Nanobody design against a Clostridium butyricum MazG domain protein

The binder covers a mostly helical surface of the target, where aromatic and aliphatic side chains lie alongside several glutamates. The target is the NTP pyrophosphohydrolase MazG putative catalytic core domain-containing protein of Clostridium butyricum, and the binder is a 118-residue nanobody. All structures and changes in binding here come from computation, not measurement.

Target sequence: MGFEFKKNDLEIKIAGNVFPIDYNEDFQNRCLEFSKKTMAMAEEIGNSSNDAEAVSKTCKYCKEATNTLLGDEKASEKIFANRQEKLTDCIDVISYIFEEVERYKNTEVNKIKNFAKKHTNSNNPQNRQQKRYGKKNR

Starting nanobody: QVQLQESGGGLVQAGGSLRLSCAASGSTFSIAQAGWYRQAPGKEREFVAAITLRNFEVYADSVKGRFTISRDNAKNTVYLQMNSLKPEDTAVYYCAVLLSFLSGRVYWGQGTQVTVSS

A model of the two together, with the target as the first chain:
Amino acid sequence: MGFEFKKNDLEIKIAGNVFPIDYNEDFQNRCLEFSKKTMAMAEEIGNSSNDAEAVSKTCKYCKEATNTLLGDEKASEKIFANRQEKLTDCIDVISYIFEEVERYKNTEVNKIKNFAKKHTNSNNPQNRQQKRYGKKNR
Amino acid sequence: QVQLQESGGGLVQAGGSLRLSCAASGSTFSIAQAGWYRQAPGKEREFVAAITLRNFEVYADSVKGRFTISRDNAKNTVYLQMNSLKPEDTAVYYCAVLLSFLSGRVYWGQGTQVTVSS
């Protein structure tokens, strides 16, 4: 077949690796798992007996979280292959993943707005938020 | 020391709405994650919603589409808008805040009662 459809919503590129992501219910569940584990792990890290133990736990957690978010149990191994990672690098990877997902979400929202604007003239739903919500102010 | 104050709870009929607020005092901060948990009598505390890095919102399945989490960094406040309330939403609601992933401590509010009559 000489024609192929694009398979994934976005590709996240980290340290020369490519991680395909579909923004779907499965990804949202992985983000939920991340958020719940983050709170539990923060308390466990806070109970550490010394700084070296706290750093070790945090690095381990961040690598596991990276695998969860990217849906690839070997993602952190690939990202940090043959490297000594700093703790802040691990956290920066997680932050970058969320930045890329947010960029994708915002791009898709803008496509919908532009399509609606083309086909509904001046009735842009974004201007209707005045009837409600200061939702962006909260 | 960071202190959290929840407000906005109360008694409401099924189908109604409430808005919970969690105001933080004690410092200006960049919150790594904030969330809401709830505990009904005789049950374990359960996750409700969180807002994490880049204001990414996550929700428990039981509240998706009905609850909306948000925050206002200028006011150091996290909100939970609860719509289409059901009797099973009855619980004490707790705000929880993590200031930093690096060596953060989770700060917990004292809780606010939400009661949904059938």

Numbering is sequential along each chain and follows no antibody scheme. At the start, the binder's CDR1 meets target Ser35, Thr38 and Met39, CDR2 lies around target Cys31 and Phe98, and CDR3 reaches from target Met39 and Ala42 across to Leu87 and Ile91. Framework residues Phe47 and Trp108 also touch the target.

The first variant makes two CDR2 changes, A50V and L53Y. Binder Ala50 grazes target Ser35, while binder Leu53 rests against target Ile94, Ser95 and Phe98. Grafting the pair onto the starting design greatly loosens its predicted grip. The variant cannot be placed reliably on the target. Either larger side chain may crowd the helices, but their effects cannot be separated.

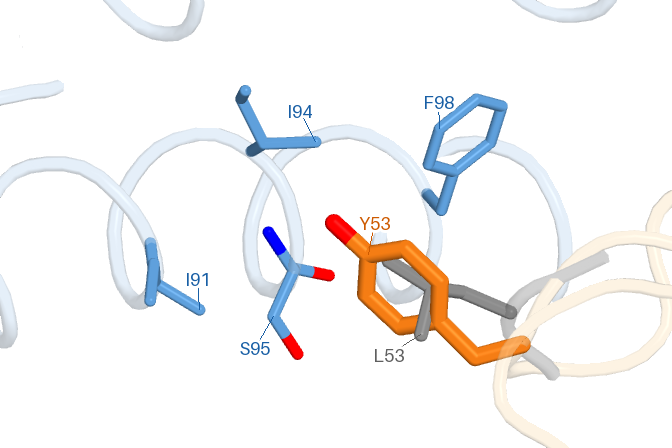
L53Y beside target Ile91, Ile94, Ser95 and Phe98, with the old side chain gray, the new one orange and target residues blue. Throughout, dashed lines are the polar contacts of just the one model drawn; the description keeps to bonds found in a majority of the models.

L53F and V58M replace the same leucine and binder Val58, which touches target Cys31 and Leu32. This set is predicted to fall far short of the running best, still the starting design. No trustworthy complex emerges. Both aromatic replacements at position 53 have now fared badly, which suggests limited room there, although each comes with a second change.

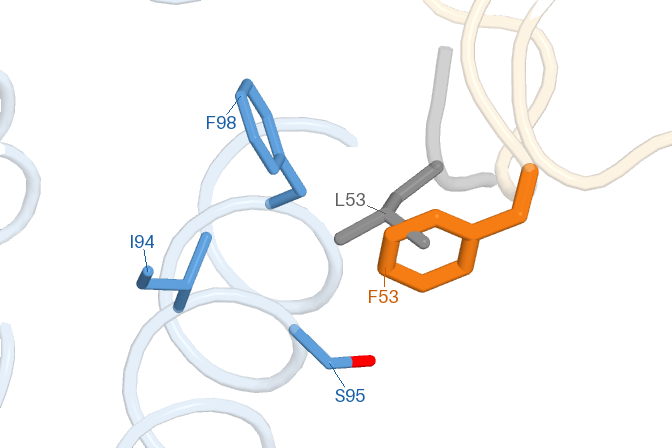
L53F laid onto the earlier design's pose, with target Ile94, Ser95 and Phe98.

Q33L in CDR1 comes with T52Y in CDR2. Binder Gln33 hydrogen-bonds to the backbone of target Ser35 and touches target Thr38 and Met39, while binder Thr52 meets target Phe98. Against the running best, the variant is predicted to bind more weakly. Its placement is uncertain. Leucine cannot make the glutamine's hydrogen bond, and tyrosine needs much more space than threonine, so either could be responsible.

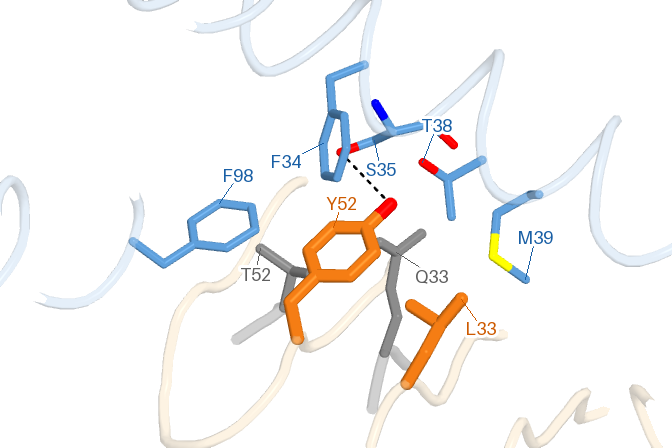
T52Y and Q33L with target Phe34, Ser35, Thr38, Met39 and Phe98.

L102G removes a CDR3 side chain that leans on target Leu87. What this change does is boost predicted binding, and the variant becomes the running best. The glycine only brushes target Ile45 and Thr58, so its own contacts do not explain the gain. Losing the leucine may let the loop settle more comfortably.

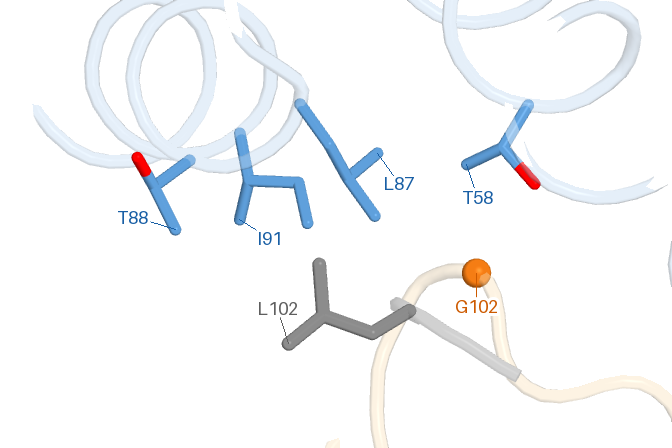
L102G with target Thr58, Leu87, Thr88 and Ile91.

F101G makes the neighbouring CDR3 residue a glycine too. In the running best, binder Phe101 lies against target Phe34, Thr38 and Ile91. Under F101G, computed affinity drops steeply, and the model finds no dependable binding position. The ring probably anchors the loop by bridging two target helices, which glycine cannot do.

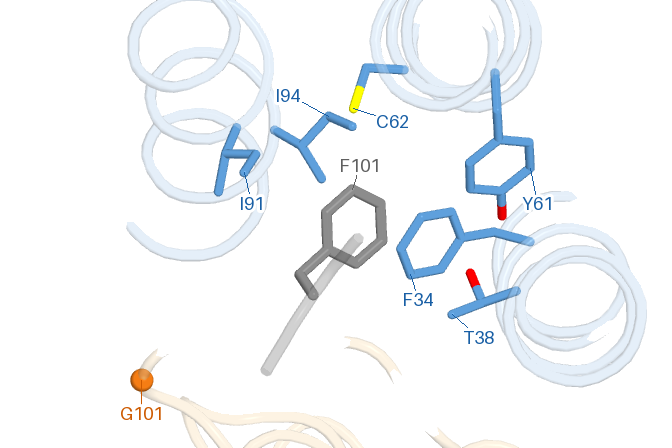
F101G laid onto the earlier design's pose, near target Phe34, Thr38, Ile91 and Ile94.

F101I and G102L exchange that ring for isoleucine and restore leucine where the binder's glycine skims target Ile45 and Thr58. In the prediction, this mutant looks like a step backward. Binder Ile101 touches target Thr58, and binder Leu102 meets target Ala54, Val55 and Leu87. Binder Gln33 gains a hydrogen bond to target Ser35, but binder Thr52 leaves target Phe98. The new contacts apparently do not replace the ring's, and undoing L102G may add to the cost.

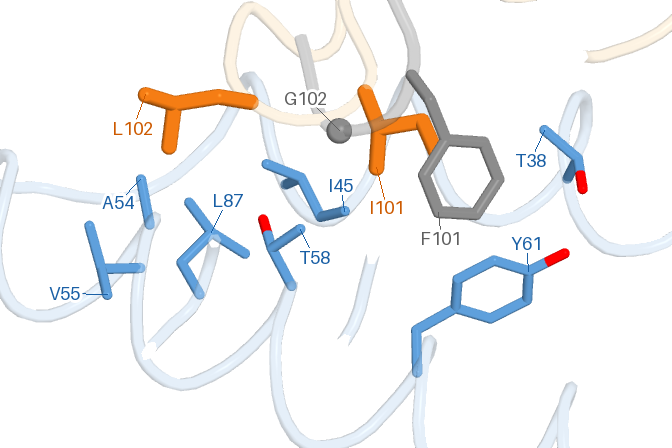
F101I and G102L with target Thr38, Ala54, Val55, Thr58 and Leu87.

F101L and V106T alter two CDR3 residues, the ring on target Phe34, Thr38 and Ile91 and a valine on target Met39. Grafting them onto the running best loosens its modelled grip severely, leaving no reliable contacts to inspect. Leucine lacks the ring's broad face, and threonine brings a hydroxyl to a nonpolar contact; both could hurt.

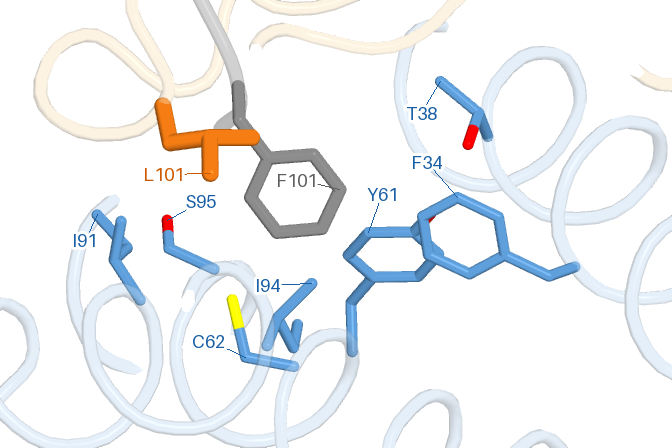
F101L with target Phe34, Thr38, Tyr61, Cys62 and Ile91.

G102E and G104P replace two CDR3 glycines. The first is in light contact with target Ile45 and Thr58, the second with target Ala42, Ile45 and Gly46. This set outperforms the running best in the prediction, and both changes are carried forward. Binder Glu102 now rests on target Ile91, and binder Pro104 on target Ala42 and Ile45. Binder Val106 adds target Ala42 and Glu43, and binder Trp108 hydrogen-bonds to that glutamate, although binder Leu53 and Phe101 lose target Phe98 and Phe34 respectively. Proline may stiffen the loop while adding nonpolar surface, but neither change is tested alone.

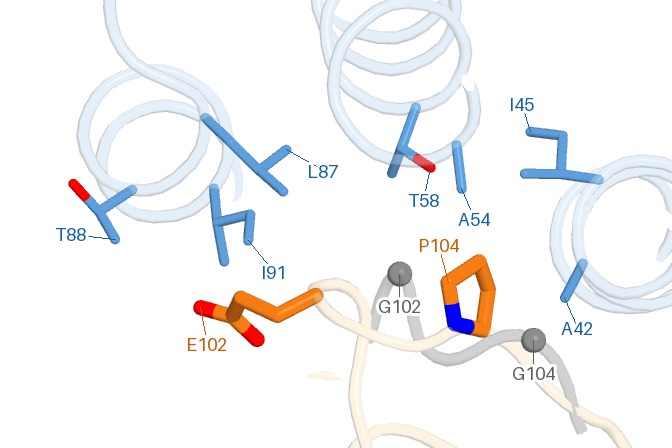
G104P and G102E with target Ala42, Ile45, Thr58, Leu87 and Ile91.

T52N and R54Y both fall in CDR2. Binder Thr52 touches target Phe34 and Phe98, and binder Arg54 lies along target Ser95, Phe98 and Glu99, forming a salt bridge with the last. Versus the running best, the variant is expected to bind far more weakly. The tyrosine keeps the arginine's neighbours without the salt bridge, while the asparagine hardly reaches target Phe98. Binder Leu53 loses target Ile94 and Ser95, and binder Gln33 loses target Thr38. Removing threonine's methyl group may unseat the loop, though the pair does not isolate that effect.

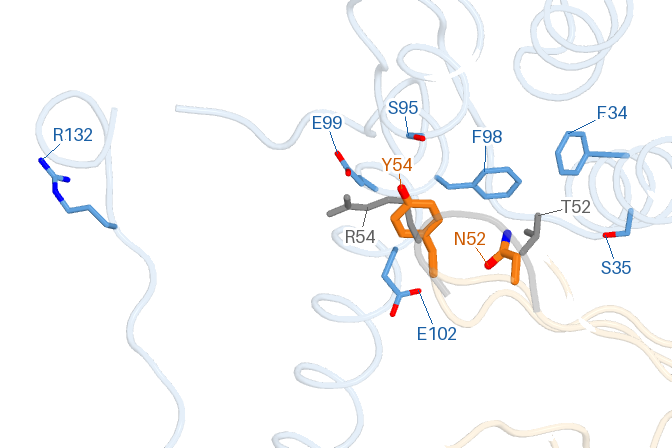
R54Y and T52N with target Phe34, Ser95, Phe98, Glu99 and Glu102.

F56T changes a CDR2 ring that sits among target Cys31, Phe98, Val101 and Glu102. Its effect is to reduce predicted binding sharply, and the complex is no longer modelled with confidence. Threonine is probably too short and too polar to cover this largely hydrophobic patch.

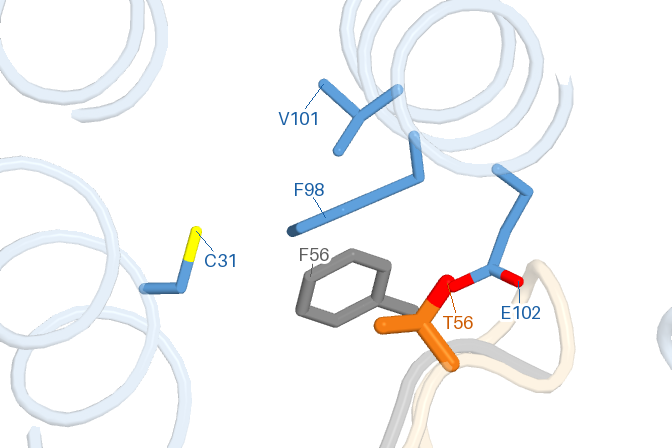
F56T laid onto the earlier design's pose, with target Cys31, Phe98, Val101 and Glu102.

F101L now appears alone, in a design where binder Phe101 touches target Thr38, Thr58 and Ile91. Under this change, predicted affinity goes down. Of those partners, leucine keeps only Ile91. Other contacts shift both ways: binder Leu53 regains target Phe98, for example, while binder Leu98 loses target Met39. Hydrophobicity alone seems insufficient at position 101, where the ring's size and shape probably matter.

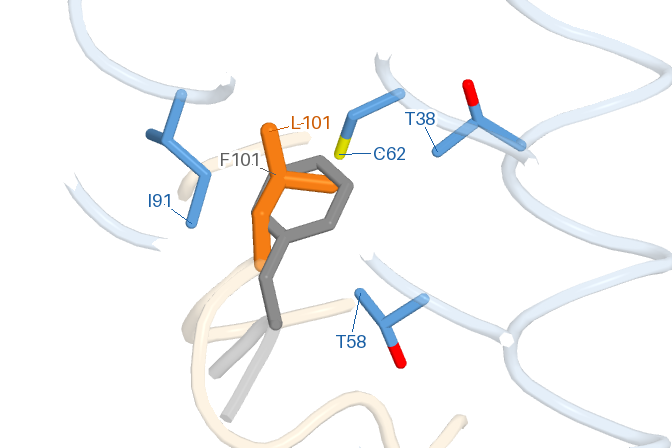
F101L with target Thr38, Thr58, Cys62 and Ile91.

A50V and E57W enlarge two CDR2 residues, the alanine just reaching target Ser35 and a glutamate with no lasting target contact. As modelled, the mutant looks like a long step backward, with no credible bound arrangement. A50V is shared with the first variant, hinting that position 50 has little spare room, but the tryptophan could also contribute.

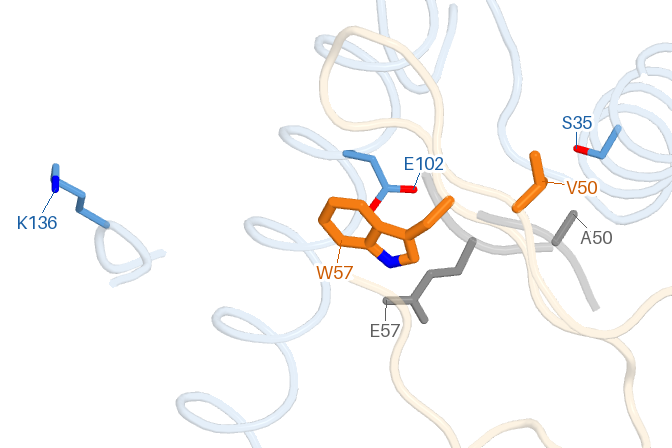
E57W and A50V with target Ser35, Glu102 and Lys136.

T52N and F56T together replace two binder residues that touch target Phe98, the threonine also meeting target Phe34 and the ring target Cys31, Val101 and Glu102. Grafting them onto the running best greatly weakens its predicted hold. The binding position is unresolved. F56T is costly by itself, and asparagine at 52 evidently does not rescue it.

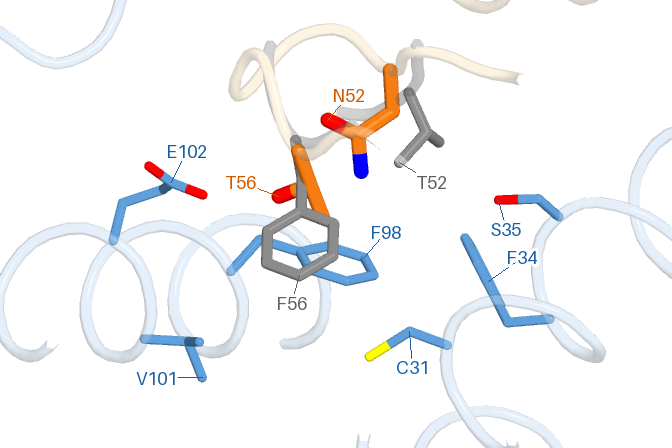
F56T and T52N laid onto the earlier design's pose, with target Cys31, Phe34, Phe98 and Val101.

L98Q puts an amide in place of binder Leu98, a CDR3 residue resting on target Met39 and Ala42. The variant underperforms the running best by a wide computed margin and yields no convincing complex. Glutamine is close to leucine in size, so the likely cost is burying a polar group against nonpolar side chains.

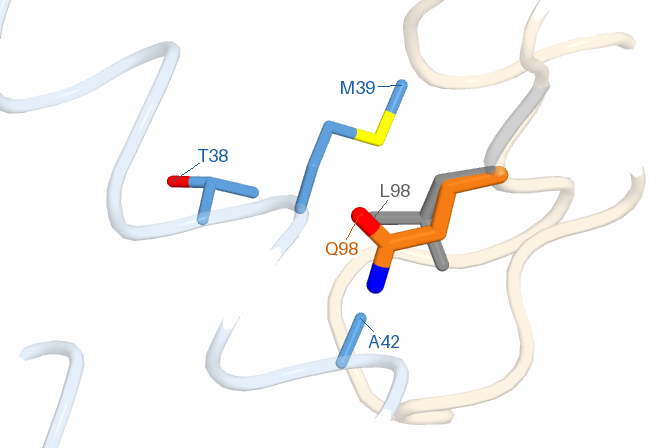
L98Q laid onto the earlier design's pose, with target Thr38, Met39 and Ala42.

V106M lengthens the CDR3 side chain that touches target Met39, Ala42 and Glu43. Compared with the running best, the variant is predicted to bind much more weakly. Methionine keeps the same partners, but target Met39 loses binder Leu98 and meets binder Tyr37 instead. The longer chain may disturb the leucine's fit.

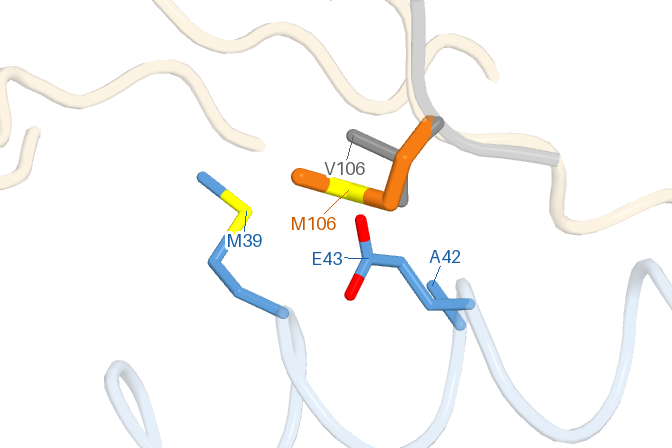
V106M with target Met39, Ala42 and Glu43.

R54G and R105N replace two binder arginines. The first, in CDR2, touches target Ser95 and Phe98 and pairs with target Glu99; the second, in CDR3, grazes target Ala42. What they do is cut predicted binding heavily. The glycine only skims target Phe98 and Glu102, and the asparagine target Gly46. Binder Phe56 gains target Tyr23 and Phe27 but loses target Glu102, and binder Leu53 trades target Ile94 for Phe98. Losing the whole side chain at 54 is a plausible cause, though it is not isolated.

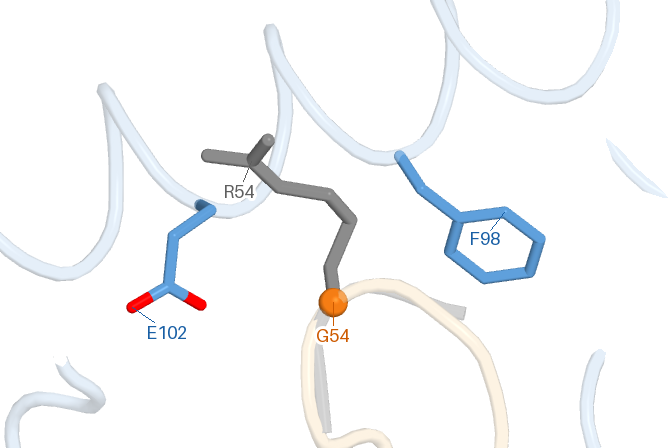
R54G with the old binder laid onto the new pose, beside target Phe98 and Glu102.

F29D and R54Y change a CDR1 phenylalanine with no persistent target contact and that same arginine on target Ser95, Phe98 and Glu99. In the prediction, this mutant looks like an improvement, and it becomes the running best. Binder Tyr54 lies against target Phe98, Glu99 and Glu102 and hydrogen-bonds to Glu99, while binder Asp29 finds no steady partner. Binder Leu53 regains target Phe98, binder Phe56 exchanges target Glu102 for Tyr23 and Phe27, and binder Asp61 is no longer near the like charge of target Glu25. A ring with a hydroxyl seems able to replace the salt bridge. That points to T52N as the trouble in the earlier R54Y pairing, although an indirect benefit from F29D remains possible.

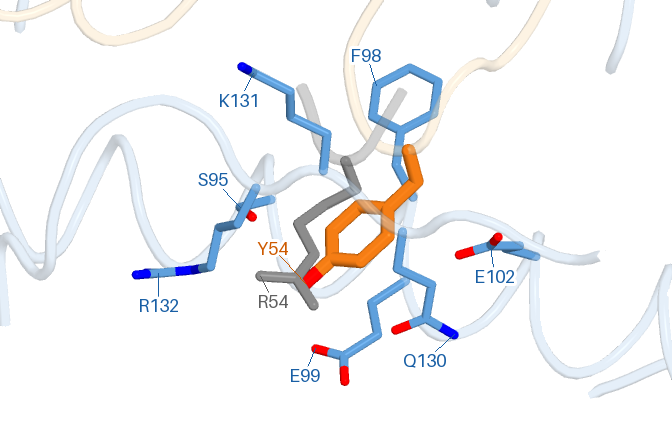
R54Y with target Ser95, Phe98, Glu99 and Glu102.

V97I and F101V both lie in CDR3, where binder Val97 brushes target Met39 and binder Phe101 touches target Phe34, Thr38 and Ile91. Under these changes, computed affinity falls a long way. The isoleucine has no stable target contact, and the new valine keeps only target Ile91. Binder Thr52 and Leu53 both lose target Phe98, and the leucine also loses target Ile94. The missing ring is the likelier cause, in keeping with every other replacement at 101.

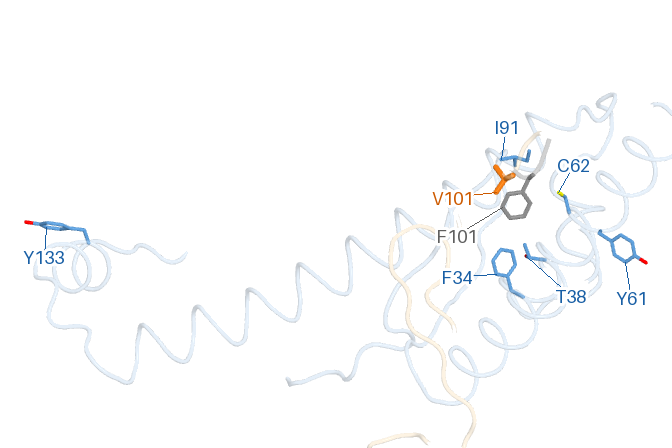
F101V with target Phe34, Thr38, Tyr61, Cys62 and Ile91.

The best design overall carries F29D, R54Y, L102E (by way of glycine) and G104P. It is predicted to bind far better than the start, and its interface is modelled with confidence.

Final nanobody: QVQLQESGGGLVQAGGSLRLSCAASGSTDSIAQAGWYRQAPGKEREFVAAITLYNFEVYADSVKGRFTISRDNAKNTVYLQMNSLKPEDTAVYYCAVLLSFESPRVYWGQGTQVTVSS

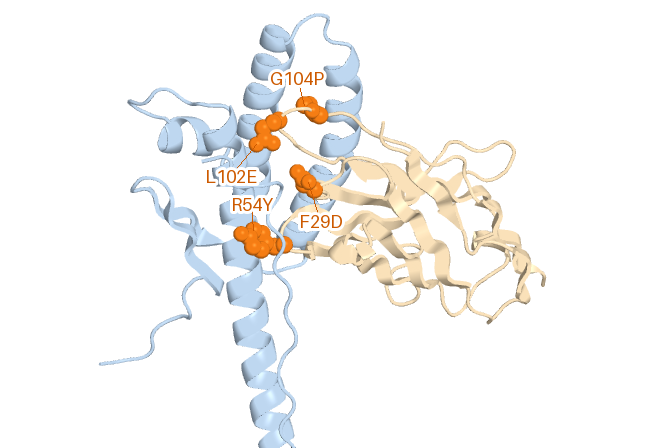
The final complex, with the target pale blue, the binder pale orange and side chains that differ from the start as orange spheres.

The predictions favor a binder that covers this target's helices with closely fitted nonpolar side chains. Single changes give the clearest support to binder Phe56 near target Cys31, Phe98 and Val101, binder Phe101 between target Phe34, Thr38 and Ile91, and binder Leu98 and the compact Val106 over target Met39 and Ala42. Paired changes suggest keeping binder Gln33 for its hydrogen bond to the target backbone, along with a small Ala50, Thr52 and an aliphatic Leu53. They also favor tyrosine at 54 beside target Glu99, in the company of binder Asp29, and proline at 104 together with glutamate at 102, a position where glycine also beats the original leucine. The changes to avoid are removing the ring at 56 or 101, making 98 polar, lengthening 106 to methionine and, less certainly, stripping the side chain from 54 or adding bulk at 50, 52 or 53.